The starting design was a nanobody of 115 residues, modelled against a bacterial integron gene cassette protein.

Target sequence: MNLIACEEIDWHDCVIRSVLISPVNDQVELLVDYPVNWDENQWAPRVLKFLDAHGYKEYEGPFAGTPTILAATSSTQQNGWKLIRLDTNAGFREVFCKGISLELPATG

Starting nanobody sequence: EVQLVESGGGLVQTGDSLRLSCAASGSILSNPPAAWFRQAPGKQRELVARVTSGGGPKYADFAKVRFTISRDTAKQTVYLQMSSLRPEDTAVYYCAVRLRAGLYWGQGTQVTVSS

Here is the predicted structure of the unmutated complex.
């Protein structure tokens, strides 16, 4: 399991291409454009996977385009779950989870 | 659009400490990922350290022990704390940020470490 701390993820300017919610596995996956080469400003698809995930919610209004992540925060709840808040150009999204992984897309 | 201004460079002696600052300005909704690079005469520019928007650092091998990258999000400023400086650290130090439109570079600040 390749867990990554929220503050170590390069959230800024990641475009959210799709969301997959898998309640059977308690997972939420964001397919994003992710920065993969700092020196060359190179972007590639990656999956930000929230593990033991519940309560994924979007508090965003309609707008033209695809949501772009501007910032993320993590706060530990009383029961040990983390609340992840993603501020986007269209509002914000939230999810409770036990961890986050950064993975290659499954069919890449 | 982001403009970057480095400061804090200068002439110091071996063993000294020095803190570089990189102040960002412009129309930004949050702090972009930032990095420090350096370029010594006749050498290629090399990454020293980088930091995510959330403050997660990563370092080149030569910098891991002696240098610390950090940021102050309220001031939109990124720092490089350099300790135990050596003559081989002599270089122009450049600040950069990564935006979707591309990399933006500062003008650089000279650090010179005398023996």
């Amino acid at each position: 399991m390749n867990l990554i701390a929220c503050e170590e993820i390069d959230w800024h300017d990641c475009v959210i291409r799709s969301v997959l919610i898998s309640p059977v596995n308690d997972q939420v996956e964001l397919l994003v454009d992710y920065p993969v080469n700092w020196d060359e400003n190179q972007w590639a698809p990656r999956v930000l996977k929230f593990l033991d995930a519940h309560g994924y919610k979007e508090y965003e209004g309609p707008f033209a385009g695809t949501p772009t992540i501007l910032a993320a925060t993590s706060s530990t709840q009383q029961n040990g779950w983390k609340l992840i808040r993603l501020d986007t150009n269209a509002g914000f999204r939230e999810v409770f989870c036990k961890g986050i992984s950064l993975e290659l897309p499954a069919t890449g | 659009e982001v403009q970057l201004v480095e400061s804090g460079g200068g002439l110091v002696q071996t063993g000294d400490s020095l803190r570089l600052s990189c102040a960002a300005s412009g129309s930004i909704l949050s702090n972009p990922p930032a990095a420090w690079f350096r370029q010594a005469p006749g050498k290629q520019r090399e990454l020293v350290a980088r930091v995510t928007s959330g403050g997660g650092p990563k370092y080149a091998d030569f910098a891991k022990v002696r240098f610390t990258i950090s940021r102050d999000t309220a001031k939109q400023t990124v720092y490089l704390q350099m300790s135990s400086l050596r003559p081989e650290d002599t270089a122009v130090y450049y600040c950069a940020v990564r935006l979707r439109a591309g990399l933006y570079w500062g003008q650089g600040t000279q650090v010179t470490v005398s023996s």

All structures and binding effects described here are model predictions, and experiments might show otherwise. Residues are numbered sequentially along each chain, without an antibody numbering scheme.

The nanobody surrounded Trp38, a loop residue of the target, with Pro33 and Ala35 of CDR1, Arg50 of CDR2, and Arg98 and Leu103 of CDR3. Pro33 also met target His12, Arg98 met target Pro35, and both Leu103 and framework Phe37 rested against target Asp39. In CDR2, Arg50 formed a salt bridge with target Asp10, while Thr52 and Gly56 hydrogen-bonded to the backbone of target Glu7. The backbone of Arg100 in CDR3 bonded to target Asp13.

Each candidate carried one or more nanobody mutations and was compared with the parent sequence, the best design up to that point.

## Candidate 1: R100K

R100K left predicted affinity essentially unchanged. Arg100 had bonded to target Asp13 through its backbone, which lysine shares along with the positive charge. That may explain the tolerance, although the candidate could not be placed reliably. The parent sequence was kept.

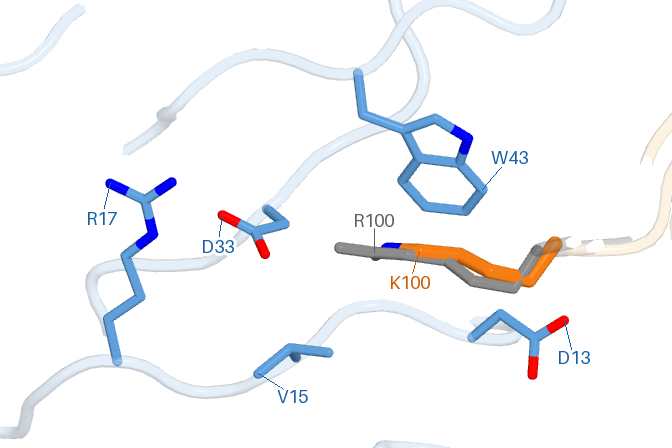
R100K near target Asp13, Asp33 and Trp43, with the old side chain in gray, the new one in orange and target residues in blue. In every panel, a dashed line is a polar contact in that particular model; the discussion ignores those that don't recur across predictions.

## Candidate 2: L29R, S53D, G54P, A101F

With L29R, S53D, G54P and A101F, predicted affinity fell. Leu29 had made no lasting contact, and Ser53, Gly54 and Ala101 had only grazed target His12, Glu7 and Asn41, respectively. Proline may have constrained CDR2, or aspartate may have suited the acidic surface poorly, but the new pose was uncertain and the effects could not be separated.

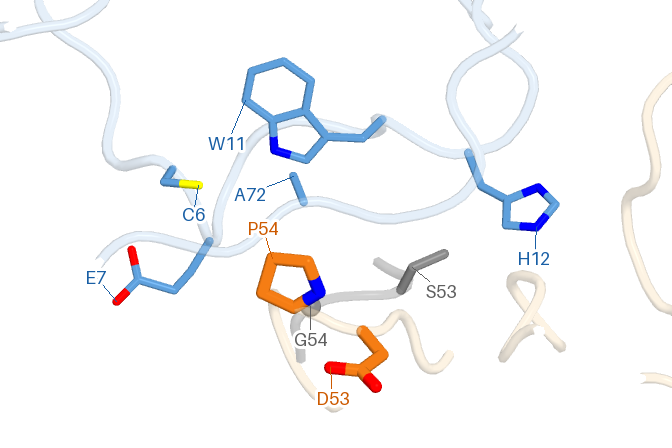
G54P and S53D with target Cys6, Glu7, Trp11 and His12.

## Candidate 3: P32N

The P32N candidate was predicted to bind more weakly. Pro32 had lain at the edge of target His12, a contact too slight to explain the loss, and no dependable pose emerged for the mutant. The rigid proline may have helped shape CDR1.

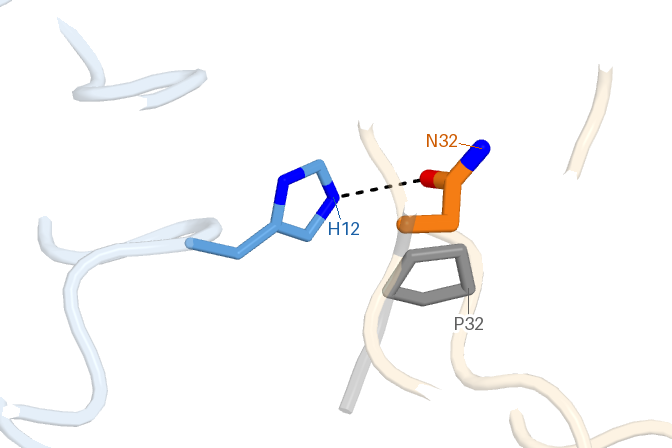
P32N beside target His12.

## Candidate 4: L103V

L103V made little difference to predicted binding and was not adopted. Leu103 had rested on target Trp38 and Asp39. The shorter valine, also hydrophobic, might have served similarly, though its contacts could not be established.

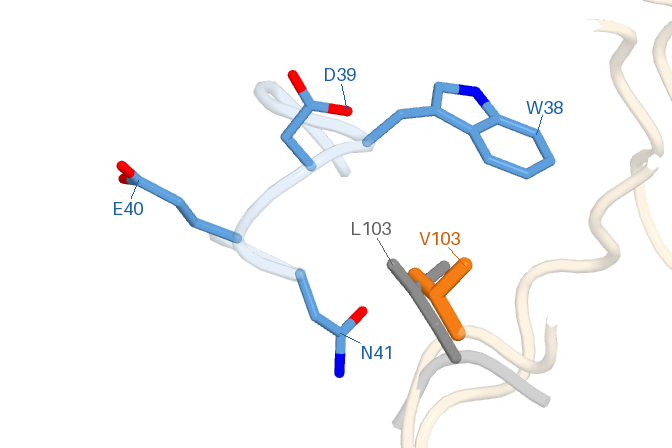
L103V with target Trp38, Asp39 and Asn41.

## Candidate 5: L29S, G54L, L99D, A101R

Predicted affinity rose with L29S, G54L, L99D and A101R, and this candidate became the parent sequence. Where glycine had only brushed target Glu7, Leu54 packed against both Cys6 and Glu7 in the target's helix. Ser29 came lightly against target His12, and Arg101 gave up alanine's faint contact with target Asn41 without finding a steady partner. Asp99 replaced a loosely touching leucine and put a like charge near target Asp13. The added packing at position 54 was a plausible source of the gain, but no mutation was tested alone.

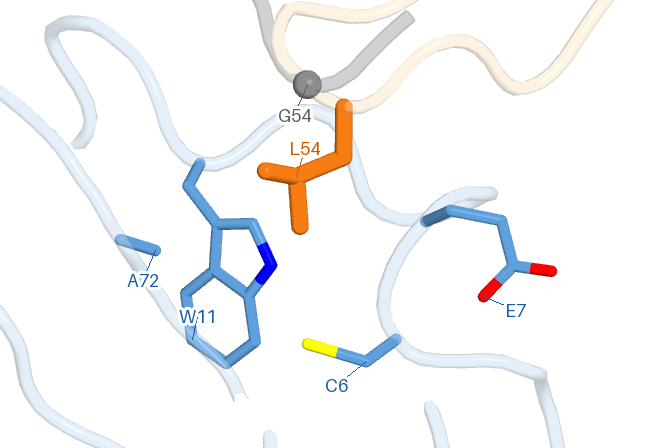
G54L with target Cys6, Glu7, Trp11 and Ala72.

## Candidate 6: R50Y, T52Y, V97L, D99K

Combining R50Y, T52Y, V97L and D99K made predicted affinity fall sharply. In the parent sequence, Arg50 lay on target Trp38, which Val97 just reached, and Thr52 bonded to the target's Glu7 backbone while packing along Glu8, Ile9 and Asp10. Two tyrosines may have crowded this region, outweighing any relief from reversing the charge beside target Asp13. No reliable structure was available to check this.

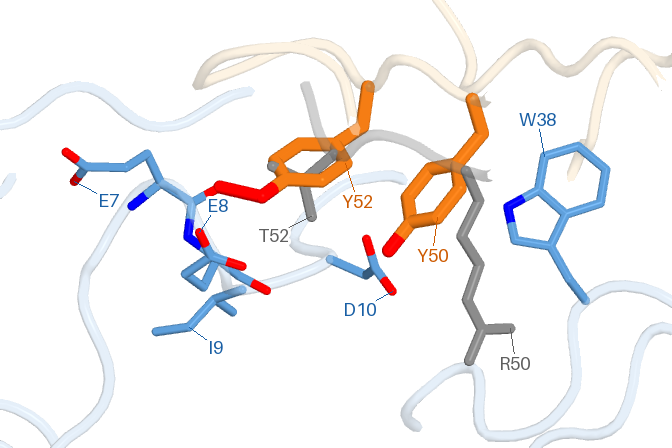
T52Y and R50Y with target Glu7, Glu8, Ile9, Asp10 and Trp38.

## Candidate 7: S53N, L54F, R98H, L103N

The candidate carrying S53N, L54F, R98H and L103N was predicted to bind much more weakly. Arg98 had stretched across target Pro35, Trp38 and Trp43 and bonded to the backbone of Asn37, a reach histidine probably could not match. The leucines packing on the target's helix and Trp38 were replaced too, as was the peripheral Ser53. With the pose unresolved, no single cause could be assigned.

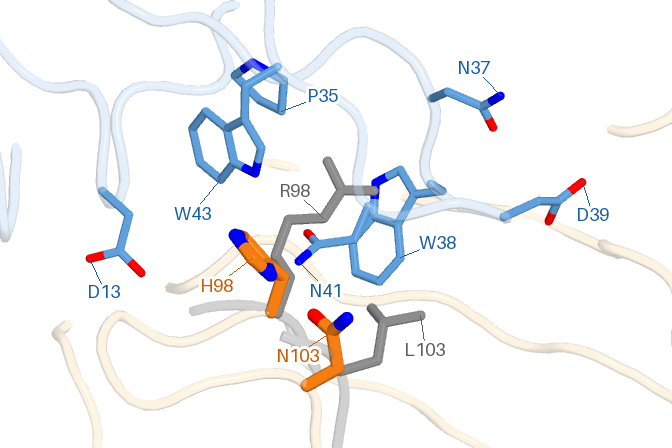
R98H and L103N laid onto the parent sequence's pose, with target Pro35, Asn37, Trp38 and Trp43.

## Candidate 8: S53R

S53R alone caused a large fall in predicted affinity and left the binding geometry in doubt. Ser53 had made only glancing contact with target His12, so lost contacts hardly explained the result. There may have been too little room for arginine, however well its charge matched an acidic target.

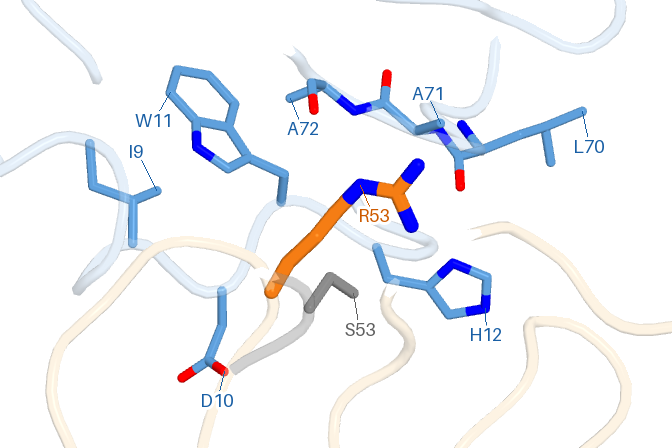
S53R laid onto the parent sequence's pose, near target Asp10, Trp11 and His12.

## Candidate 9: S29Y, R50I, S53H, R98I

Predicted binding was far weaker after S29Y, R50I, S53H and R98I. Both arginines lying on target Trp38 became shorter, uncharged residues, and both serines near target His12 became bulky rings. Arginine can lay its flat, charged end against tryptophan and donate hydrogen bonds, whereas isoleucine can do neither. That loss may have contributed, but the candidate had no well-defined pose and the mutations were not isolated.

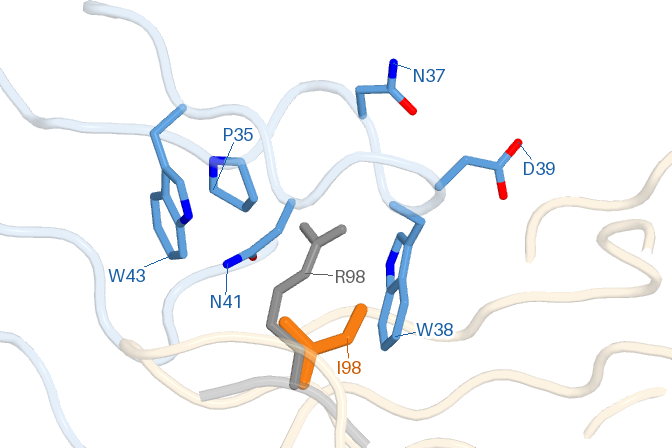
R98I laid onto the parent sequence's pose, with target Pro35, Asn37, Trp38 and Trp43.

## Candidate 10: G56D

With G56D, predicted affinity fell steeply. Gly56 had shared a backbone hydrogen bond with target Glu7. The mutant's position was uncertain, but a carboxylate here would probably have been repelled by target Glu7 and Glu8.

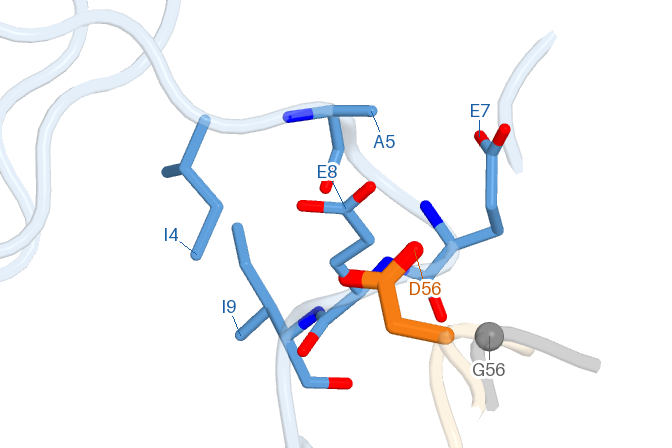
G56D laid onto the parent sequence's pose, with target Ala5, Glu7 and Glu8.

## Candidate 11: G56W

The G56W candidate was predicted to bind more tightly and became the parent sequence. In place of glycine's backbone bond, Trp56 packed against target Ala5, Glu7 and Glu8. Its broad, neutral ring could cover the nonpolar parts of these residues, which apparently outweighed lost contacts between Thr52 and target Asp10 and between Arg98 and target Trp43. The position evidently had room for bulk, suggesting that aspartate's drawback had been its charge.

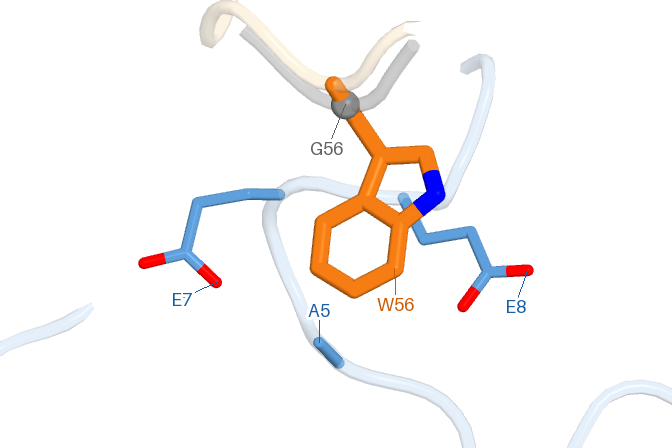
G56W with target Ala5, Glu7 and Glu8.

## Candidate 12: R98E

Predicted affinity fell a long way with R98E. Arg98 had packed on target Trp38, and no trustworthy pose was found for its replacement. Glutamate probably suited both the aromatic ring and the surrounding acidic surface poorly. This single mutation showed that position 98 mattered in its own right.

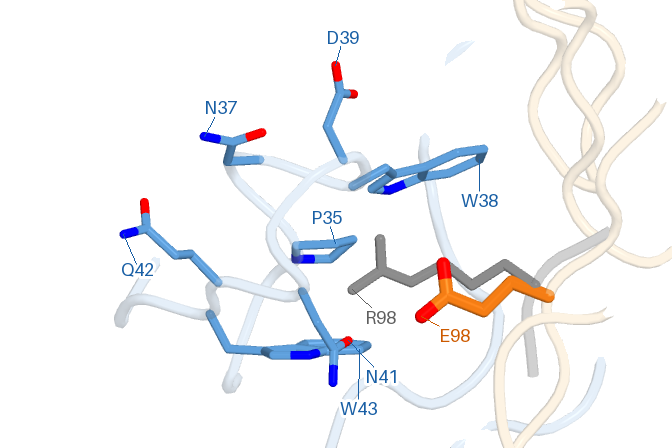
R98E laid onto the parent sequence's pose, with target Pro35, Trp38, Asp39 and Trp43.

## Candidate 13: L54P

The L54P candidate was predicted to bind more weakly. Leu54 had covered target Cys6 and Glu7, whereas proline reached only Glu7. A new contact between Leu103 and target Asn41 did not compensate, which suggested that leucine's reach to Cys6, or its freer backbone, was useful.

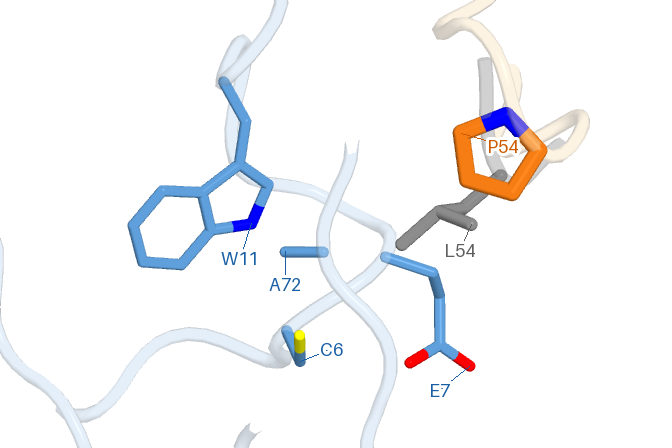
L54P with target Cys6 and Glu7.

## Candidate 14: T52S

T52S produced a large fall in predicted affinity. Thr52 had bonded to the backbone of target Glu7 and packed on Glu8. Serine retains the hydroxyl, so the missing methyl group may have supplied packing or held that bond in place. The mutant could not be positioned well enough to tell.

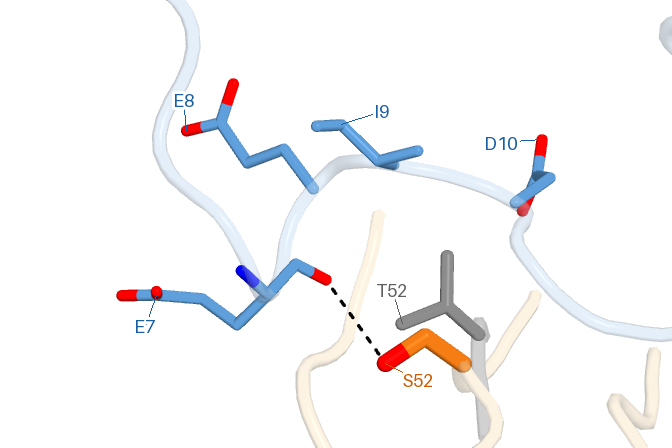
T52S with target Glu7, Glu8, Ile9 and Asp10.

## Candidate 15: T52F, W56K, D99S, R100H

With T52F, W56K, D99S and R100H, the nanobody was predicted to bind far more weakly. The mutations removed the Thr52 hydroxyl and the Trp56 ring from the target's helix. They also replaced Arg100, which packed on and bonded to target Asp13, and Asp99, which skimmed target His12 and Asp13. Disruption of CDR2 was a plausible cause, but an unsettled pose and simultaneous changes left this open.

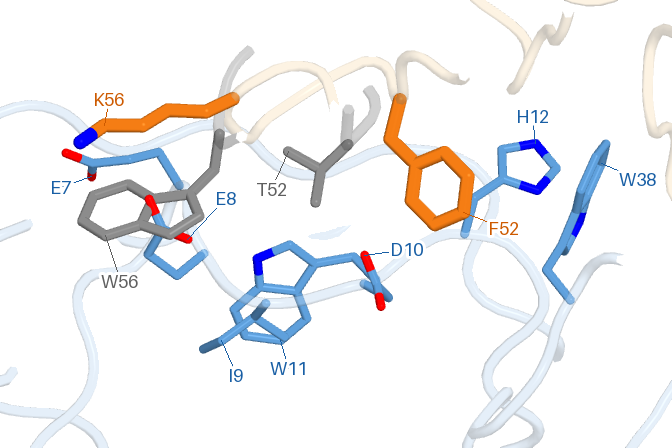
T52F and W56K with target Glu7, Glu8, Asp10 and Trp38.

## Candidate 16: G102E

Predicted affinity rose sharply with G102E, which was carried into the parent sequence. Gly102 had had no stable contact, and glutamate only grazed target Asn41, too little to account for the gain. Elsewhere, Arg98 gained a salt bridge with target Asp10, Asp99 a hydrogen bond with target His12, and Lys58 packing on target Glu8, while Arg100 stopped packing on target Asp13. Replacing the flexible glycine may have settled CDR3 into a better arrangement.

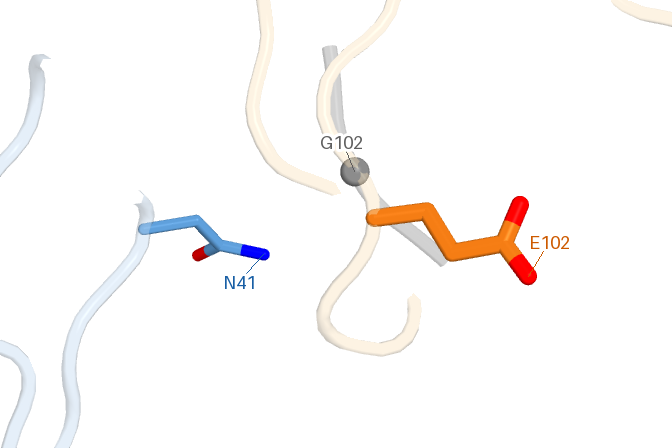
G102E beside target Asn41.

## Candidate 17: A35K

A35K led to weaker predicted binding. Lysine kept alanine's contact with target Trp38 and added a salt bridge with Asp39. Ser29 and Arg98 also gained bonds to target His12, and Arg98 a salt bridge to target Asp13. However, Phe37 lost its packing on target Trp38, Arg50 its salt bridge with target Asp10, and Lys58 its packing on target Glu8. The longer side chain appeared to have shifted the interface at a net cost.

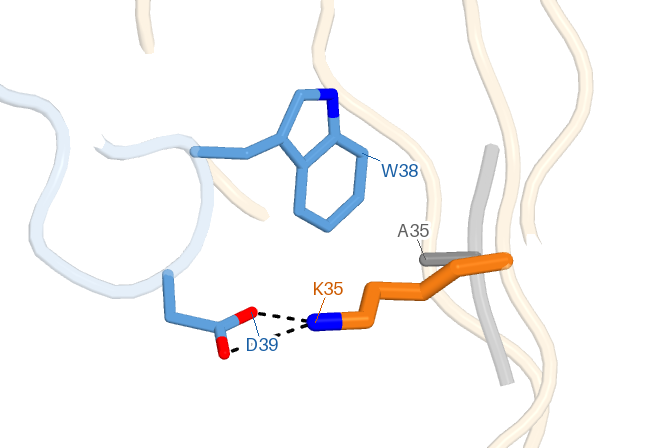
A35K with target Trp38 and Asp39.

## Candidate 18: A35T

Predicted affinity fell with A35T. Threonine still touched target Trp38, but Arg98 lost its salt bridge with target Asp10 and its packing on target Pro35. Together with the lysine result, this suggested that alanine's small size let its neighbors fit around the tryptophan.

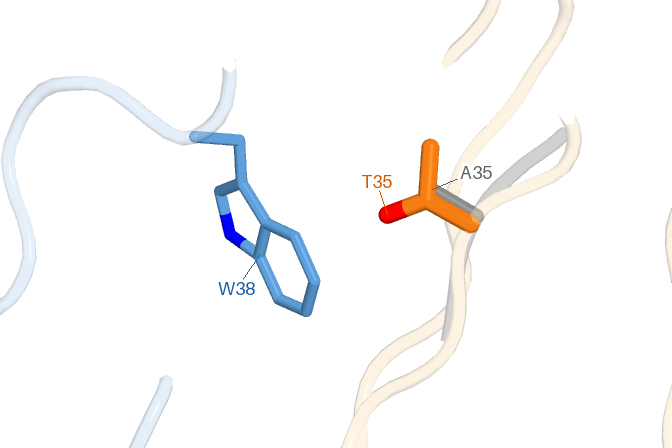
A35T beside target Trp38.

## The resulting design

Candidate 16 was the best overall, carrying L29S, G54L, G56W, L99D, A101R and G102E. It was predicted to bind much more tightly than the starting design.

Final nanobody sequence: EVQLVESGGGLVQTGDSLRLSCAASGSISSNPPAAWFRQAPGKQRELVARVTSLGWPKYADFAKVRFTISRDTAKQTVYLQMSSLRPEDTAVYYCAVRDRRELYWGQGTQVTVSS

Its interface was modelled with confidence. Lys58 formed a salt bridge with target Glu8, and both Arg50 and Arg98 paired with target Asp10. Arg101, without a steady partner when introduced, now formed a salt bridge with target Asp33, packed on Trp43 and hydrogen-bonded to Asp13 and Asn41. Asp99 remained close to the like charge of target Asp13.

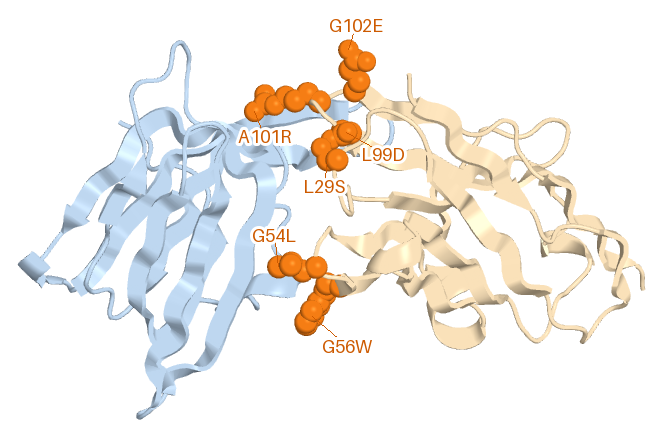
The final complex, with the target in pale blue, the nanobody in pale orange and side chains that differ from the start as orange spheres.

## What the target wants from a binder

The predictions favored a close fit around target Trp38, with a small alanine at nanobody position 35, arginine at 98 and a hydrophobic residue at 103, supported by Pro33, Phe37 and Arg50. Along the target's helix, they favored threonine at 52 for its hydrogen bond and packing, with leucine at 54 and tryptophan at 56 to cover the surface. Basic side chains at 50, 58, 98 and 101 matched the target's carboxylates, though only position 98 was tested alone. In CDR3, lysine could stand in for arginine at 100, and glutamate was strongly preferred to glycine at 102, probably for an indirect reason.

The predictions argued against acidic residues at 56 and 98, larger side chains at 35, serine at 52, arginine at 53, proline at 54 and replacing Pro32 with asparagine. Positive charge was not favored everywhere on this acidic surface, and even a new salt bridge was a poor trade when it disturbed the contacts around it.